# A nanobody against the UPF0179 protein Msm_0285

The starting design was a 122-residue nanobody set against several strands and adjoining loops of its target, the UPF0179 protein Msm_0285 from *Methanobrevibacter smithii*.

Target sequence: MITLIGKDLAKKGNEFIFYGSVDECENCRFKASCVDSLEKNRKYKIIDVRDNEQKCPVHAENTVIPVEVDRSNITLLSSSKSIFEGSTFSYESADCDEECEYYDYCFPEGLVDGDKCIVLKNHGKHKGECKKGYKLNKLTLGFVI

Starting nanobody: QLQLVESGGGLVQPGGSLRLSCEASGFTLSDNMNGWYRQAPGKQRELVAFISTSGSTNYADSVKGRFTISRDNAKNTVYLQMNSLRPEDTAIYYCATYIEDEYNPAEVYSYWGKGTPVTVSS

The two are predicted to dock like this:
């Protein structure tokens, strides 16, 4: 899919979280190709960079560049029972304490409850102890959609 | 250099069949998971079929019983046999594979072919 991103971020291989549009975007002539092409709170990876600059008041240096993106695969510690390669499930975040030392590994940015995931890799059981008693596996997820 | 090249797409009437092929070069396809995705105009890319390293398969509900994913390891090729085609199967079909980084297996790279168009029209 195609979007516009700030010049300083427009590099093949870079990843970003799309946090949504701001008020200036609602009347922008590029809205359909910039903000409407992405889903809020999902992670994207830049796979190709186009070379034509455009003006934008939101991004650094008021400059955006067209890029081609795909949704990033997400690696996390997961309590999902769907753990075999090719298994699909709807993501549901567990109830957990933000003070847990593994919190950021269990709750990476880029996943939203209800996202339909596919298990790409199971890296094995998590060796650390979960204070909530969850059985955690380190998974890399792709997406059905 | 790693490459995936799809072929076998085309124009077909409803009820017809097509067989898509995806040939890999630069790596061994059977060491990795493989999938077929499709993207219709104005829609998001969606998973169609998936085959694991062990040969286990999974299908989207919309294609179950009509489509079959298979792999020929000697030809380093994954196939999608599409039977009983419907107009709603019209899309660009993409082959995908997922390869772990050599040094950090928590990083899994996605590789995509350029796609092969399929049109189902009377």
């Amino acid at each position: 899919m195609i979007t516009l991103i700030g010049k300083d971020l427009a590099k093949k291989g870079n990843e970003f979280i799309f946090y949504g549009s701001v008020d200036e975007c609602e009347n922008c002539r590029f809205k359909a190709s910039c903000v409407d092409s992405l889903e809020k709170n999902r992670k994207y990876k830049i796979i190709d960079v186009r070379d034509n600059e455009q003006k934008c008041p939101v991004h650094a240096e008021n400059t955006v560049i067209p890029v081609e993106v795909d949704r990033s695969n997400i690696t996390l510690l997961s309590s999902s029972k769907s753990i075999f390669e090719g298994s699909t499930f709807s993501y549901e975040s567990a109830d957990c304490d933000e003070e847990c030392e593994y919190y950021d590994y269990c709750f990476p940015e880029g996943l939203v409850d209800g996202d339909k995931c596919i298990v790409l890799k199971n890296h094995g059981k998590h060796k650390g102890e979960c204070k909530k008693g969850y059985k955690l596996n380190k998974l890399t997820l792709g997406f059905v959609i | 250099q790693l490459q995936l090249v799809e072929s076998g797409g085309g124009l077909v009437q409803p009820g017809g069949s097509l067989r898509l092929s995806c040939e890999a070069s630069g790596f061994t396809l059977s060491d990795n998971m493989n999938g077929w995705y499709r993207q219709a105009p104005g829609k998001q890319r969606e998973l169609v079929a998936f085959i694991s390293t062990s040969g286990s398969t999974n299908y989207a509900d919309s294609v179950k019983g009509r489509f079959t994913i298979s792999r020929d390891n000697a030809k380093n090729t994954v196939y999608l046999q599409m039977n009983s085609l419907r107009p709603e199967d019209t899309a660009i079909y993409y082959c995908a594979t997922y390869i772990e980084d050599e040094y950090n297996p928590a990083e899994v790279y996605s590789y995509w072919g350029k796609g092969t168009p399929v049109t189902v029209s009377s």

With each chain numbered sequentially, the binder's CDR3 hydrogen-bonded to target Asn73 and Thr75, while CDR1 and CDR2 covered the patch around target Glu85, Gly86 and Ile118. The framework held the target's C-terminal end, Phe143 to Ile145. All structures and outcomes described here were predicted computationally, not measured. In each trial, a script mutated the current lead, the best design up to that point.

## The CDR loops and the target's strands

Trial 1 combined p.Phe50His, p.Ser52His and p.Val108Gln, and the variant was predicted to be a far worse binder than the starting design. Binder Phe50 had rested on target Gly86 and Ile118, Val108 had rested on target Thr140, and Ser52 had grazed target Glu85. Afterwards no reliable pose emerged. Making hydrophobic contacts polar may have been costly, but no single mutation could be blamed.

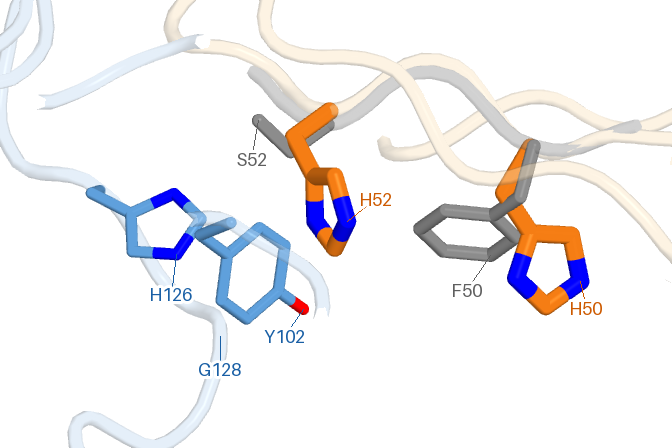
The p.Phe50His and p.Ser52His sites near target Tyr102, His126 and Gly128, with the old binder laid onto the new pose, old side chains gray, new ones orange and target residues blue. Here and below, any dashes link polar atoms that lie close in one sampled model; a bond that most other predictions lack is treated as absent in the text.

In trial 2, p.Ala106Gly gave predicted binding about equivalent to the current lead's and was not kept. The backbone hydrogen bond to target Thr75 survived, and binder Phe50 gained contact with target Leu120. The alanine methyl group apparently contributed little.

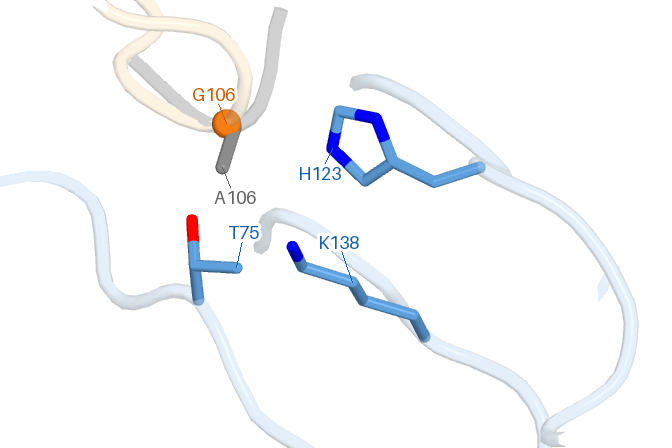
The p.Ala106Gly site with target Thr75, His123 and Lys138.

The variant in trial 3, p.Met33Thr with p.Ser52Thr, was expected to lose much of its affinity. Binder Met33 in CDR1 had lain against target Glu85, Leu120 and Lys121, while Ser52 in CDR2 only skimmed that glutamate. The new complex could not be placed with confidence, leaving the cause unresolved.

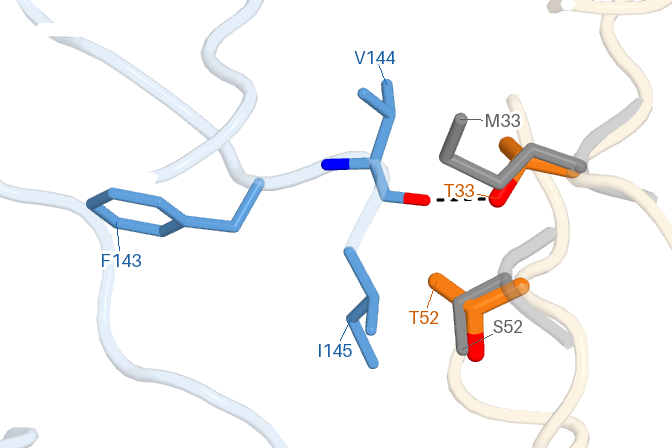
The p.Met33Thr and p.Ser52Thr sites near target Phe143, Val144 and Ile145, with the old binder overlaid on the new pose.

When CDR3 took on p.Glu100Gln in trial 4, modelled engagement was preserved. Glutamine leaned on target Lys121 as glutamate had, suggesting that the charge was dispensable. Added contacts elsewhere, with target Leu120 and Thr140, brought no clear benefit, and the starting design remained the current lead.

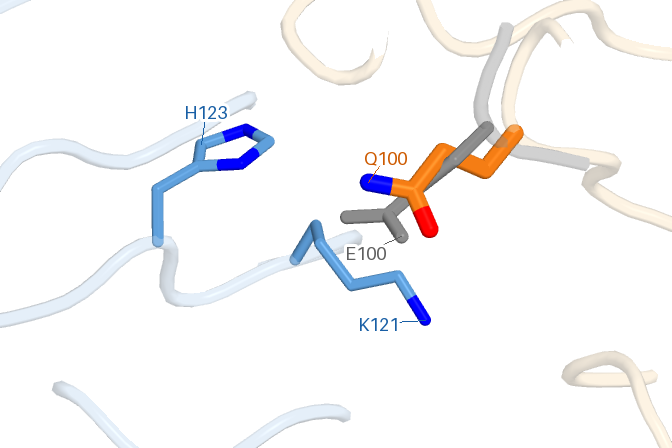
The p.Glu100Gln site with target Lys121 and His123.

Trial 5 introduced p.Thr53Asn in CDR2, giving a binder predicted to be about as good as the current lead. Threonine's hydrogen bond to target Glu85 gave way to glancing contact with Glu85 and Lys121, and binder Met33 also left the glutamate. Gains at target Leu120 and Thr140 may have compensated. The mutation was not retained.

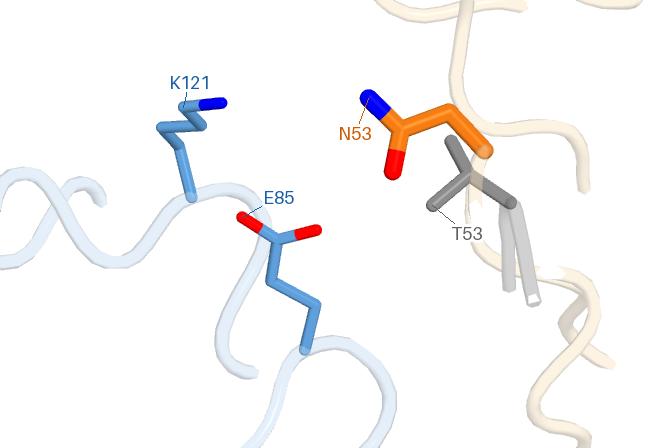
The p.Thr53Asn site with target Glu85 and Lys121.

Trial 6 set p.Phe50Trp with p.Pro105Tyr against the current lead, and computed binding was roughly equivalent. Tryptophan kept the packing on target Gly86 and Ile118, reached Thr88 and hydrogen-bonded to the Gly86 backbone. Among other shifts, binder Asn58 lost its own bond to that backbone, perhaps offsetting the gain. Tyrosine, like proline, scarcely met target His123. Neither mutation was kept.

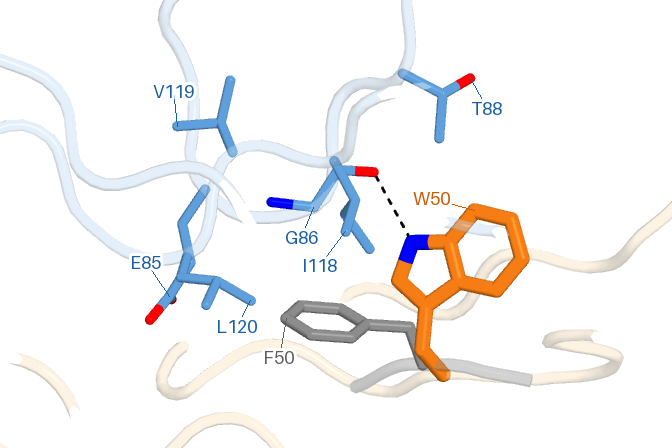
The p.Phe50Trp site with target Gly86, Thr88, Ile118 and their neighbours.

## CDR3 along Asn73 and Thr75 of the target

In trial 7, p.Gly55Asp with p.Ser110Pro was predicted to cause a large loss of affinity. Binder Gly55 in CDR2 had made no lasting target contact, whereas Ser110 had hydrogen-bonded to target Asn73. The variant had no dependable pose. Proline lacks serine's hydroxyl and constrains the backbone, but replacing a flexible glycine could also have distorted a loop.

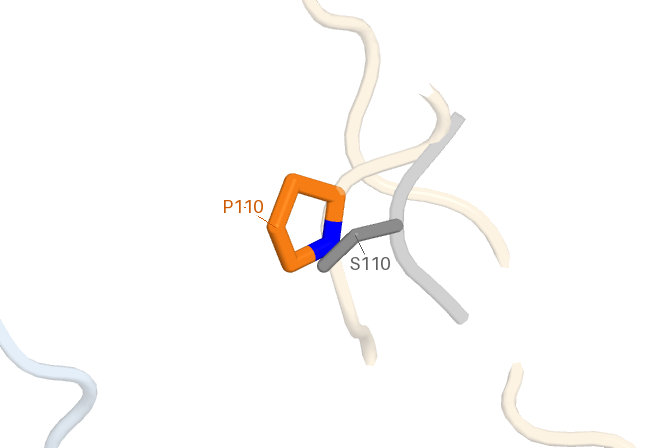
The p.Ser110Pro site, with the old binder overlaid on the new pose and no target residue near enough to draw.

With p.Ala106Asp in trial 8, modelled engagement was enhanced. Aspartate kept the backbone hydrogen bond to target Thr75, packed against that residue and formed a salt bridge with target Lys138. A carboxylate beside a previously unengaged lysine probably explained the gain, and this variant became the current lead.

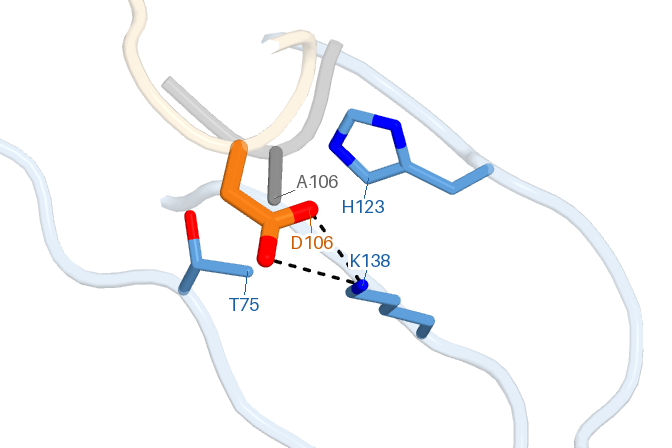
The p.Ala106Asp site with target Thr75, His123 and Lys138.

Trial 9 made p.Asp106Asn, yielding a binder predicted to be worse than the current lead. The backbone bond to target Thr75 persisted, but the packing there lapsed and the salt bridge to Lys138 became an ordinary hydrogen bond. Since the side chains are almost identical in shape, the comparison pointed to charge as the useful property. Binder Asp106 stayed.

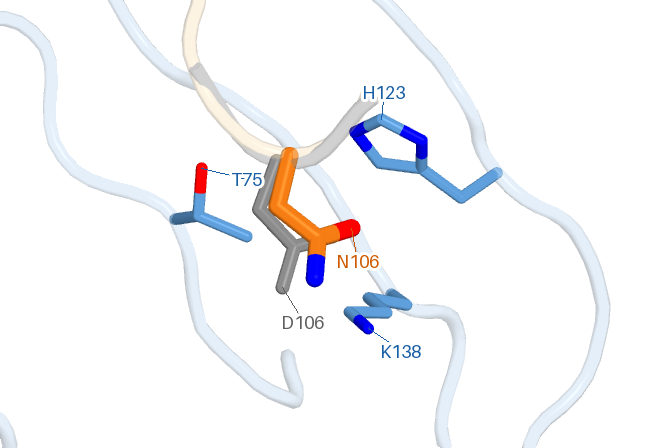
The p.Asp106Asn site with target Thr75, His123 and Lys138.

Trial 10 brought together p.Ser52His, p.Glu100Asp and p.Val108Leu, and computed binding was far weaker than the current lead's. Binder Ser52 and Glu100 had only brushed target Glu85 and Lys121, respectively. Binder Val108 had sat against target Thr140, its backbone bonded to target Asn73. Leucine may have fitted poorly there, but without a trustworthy pose or separate mutations, this remained conjecture.

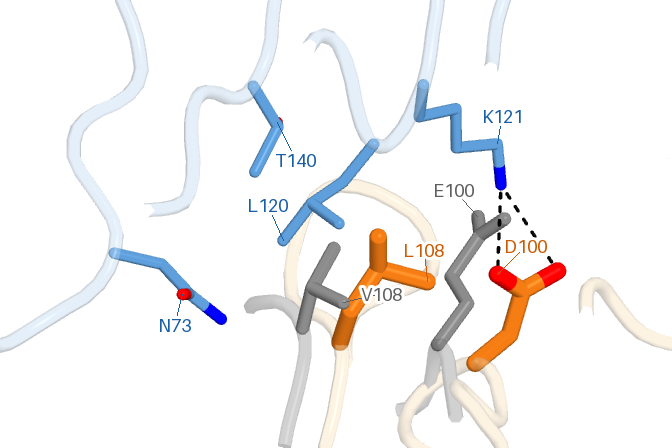
The p.Val108Leu and p.Glu100Asp sites with target Asn73, Leu120, Lys121 and Thr140.

The p.Val108Ser variant of trial 11 was expected to lose affinity sharply. No credible pose remained, and here a single mutation was responsible. Serine could in principle make the same backbone bond to target Asn73, so valine's branched, nonpolar side chain probably mattered, either by covering target Thr140 or by holding the backbone extended.

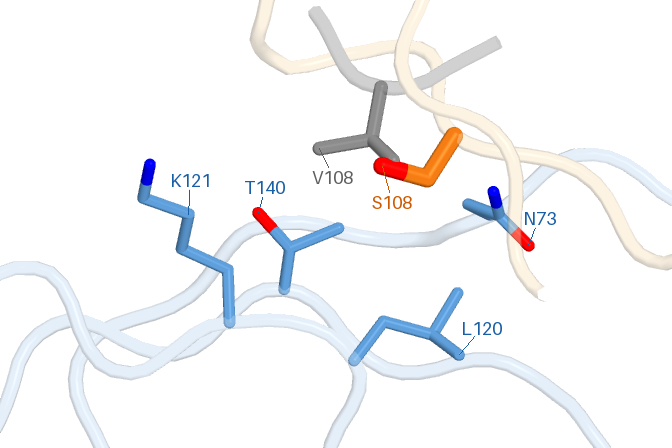
The p.Val108Ser site with target Asn73, Leu120, Lys121 and Thr140.

When the binder acquired p.Ser110Asn in trial 12, its predicted engagement was enhanced. Serine had hydrogen-bonded to target Asn73, and the longer amide side chain reached Asp70 as well. Binder Thr53 also gained hydrogen bonds to target Glu85. The wider polar network plausibly accounted for the improvement, and Asn110 joined Asp106 in the current lead.

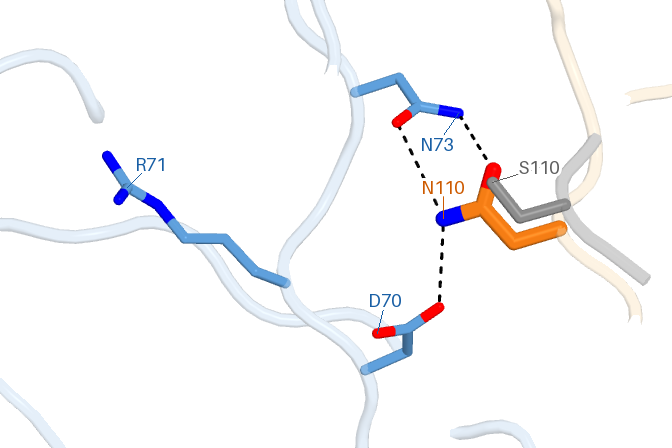
The p.Ser110Asn site with target Asp70, Arg71 and Asn73.

## CDR1 and CDR2 around target Glu85

Trial 13 made p.Ser52Thr alone, and the variant was predicted to bind about as well as the current lead. Threonine lightly touched target Glu85 and Gly86, while binder Thr53 lost its hydrogen bonds to that glutamate. The mutation was not kept. Its neutrality cast suspicion on Thr33, or the pairing, in trial 3, although the background differed.

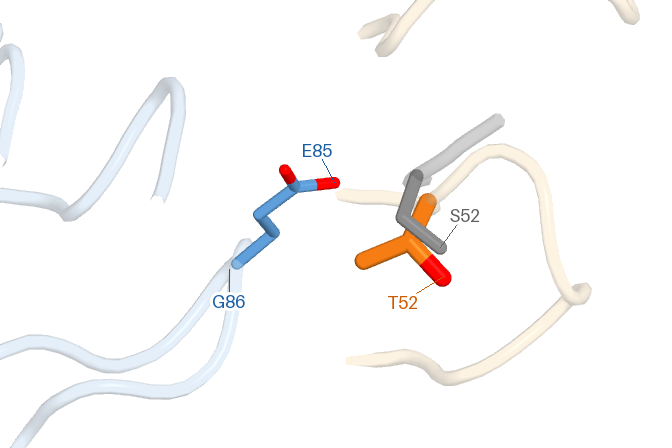
The p.Ser52Thr site with target Glu85 and Gly86.

Trial 14 combined p.Met33Pro, p.Ser52Thr and p.Glu100Gln, and computed binding was stronger than the current lead's. Proline kept methionine's contact with target Glu85 but gave up Leu120. Binder Thr52 settled against the same glutamate, and Gln100 added a hydrogen bond to its packing on target Lys121. The latter mutations had each been neutral alone, suggesting a role for proline or for cooperation, but proline was never tested separately. All three were carried forward.

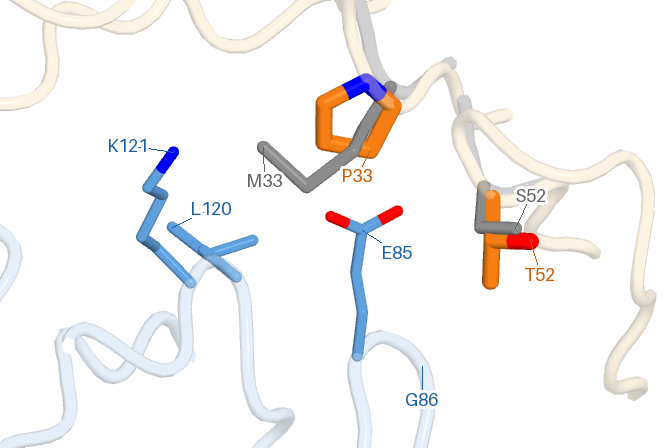
The p.Met33Pro and p.Ser52Thr sites with target Glu85, Gly86, Leu120 and Lys121.

In trial 15, the p.Thr52Arg variant was expected to lose a great deal of affinity. Arginine still lay against target Glu85, but bonded to its backbone without forming a salt bridge. Binder Pro33 lost contact with the glutamate, and framework Tyr37 and Leu47 lost their hydrogen bonds to target Phe143 and Val144. The bulky side chain may have shifted the whole nanobody, and Thr52 was retained.

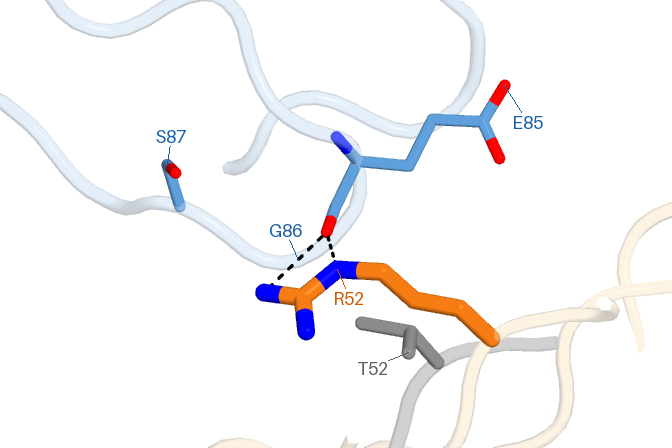
The p.Thr52Arg site with target Glu85, Gly86 and Ser87.

## CDR3 beside target Lys45 and Leu120

With p.Tyr98His and p.Tyr109His in trial 16, modelled engagement was enhanced. Binder His98 rested on target Leu120 as tyrosine had, and His109 hydrogen-bonded to target Lys45, which Tyr109 had hardly reached. Binder Tyr37 lost its bond to the target Phe143 backbone. The lysine contact offered a plausible explanation, though neither mutation was isolated. Both were kept.

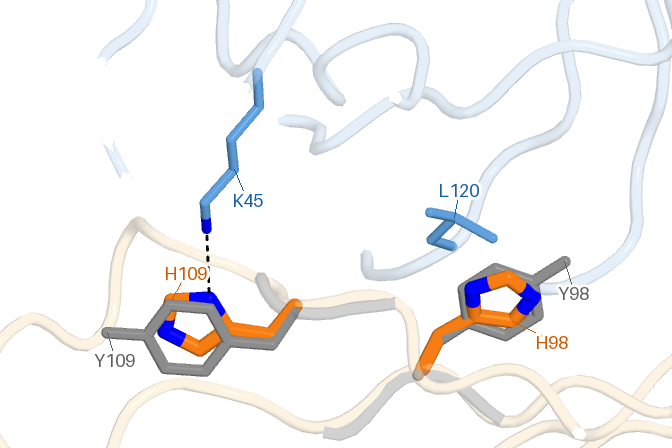
The p.Tyr109His and p.Tyr98His sites with target Lys45 and Leu120.

## The interface as a whole

The design from trial 16 was the best overall and was predicted to bind far better than the start. It carried p.Met33Pro, p.Ser52Thr, p.Tyr98His, p.Glu100Gln, p.Ala106Asp, p.Tyr109His and p.Ser110Asn. Its confidently modelled interface also included a salt bridge from binder Glu107 to target Lys45 and a hydrogen bond from framework Trp112 to target Asp70.

Final nanobody: QLQLVESGGGLVQPGGSLRLSCEASGFTLSDNPNGWYRQAPGKQRELVAFITTSGSTNYADSVKGRFTISRDNAKNTVYLQMNSLRPEDTAIYYCATHIQDEYNPDEVHNYWGKGTPVTVSS

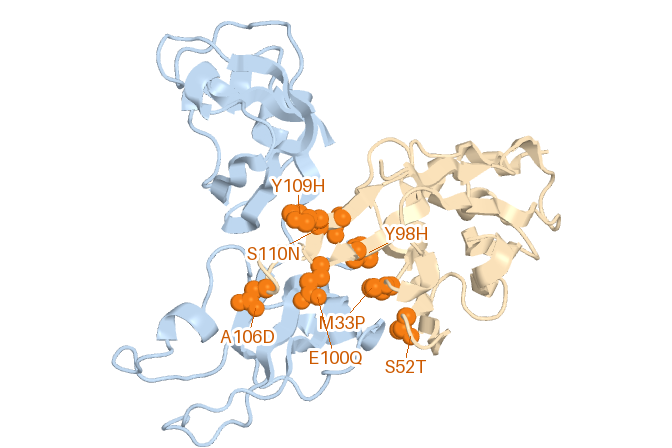
The final complex, with the target pale blue, the binder pale orange and side chains that differ from the start shown as orange spheres.

The predictions favored a CDR3 whose backbone bonded to target Asn73 and Thr75, with valine at binder position 108 against target Thr140. Around this core they favored polar partners for the target's charges: a carboxylate at binder position 106 for Lys138, an amide at 110 for Asp70 and, less certainly, histidine at 109 for Lys45.

Elsewhere, the preferred binder placed compact residues at 33, 52 and 53 around target Glu85, kept an aromatic ring at 50 over target Ile118, and held the target's C-terminal end with its framework. The predictions argued against serine at 108, neutralizing Asp106, and arginine at 52 despite the nearby negative charge. Histidine at 50 or 52, threonine at 33, glutamine or leucine at 108 and proline at 110 also warranted caution, although each fared badly only in combination with other mutations.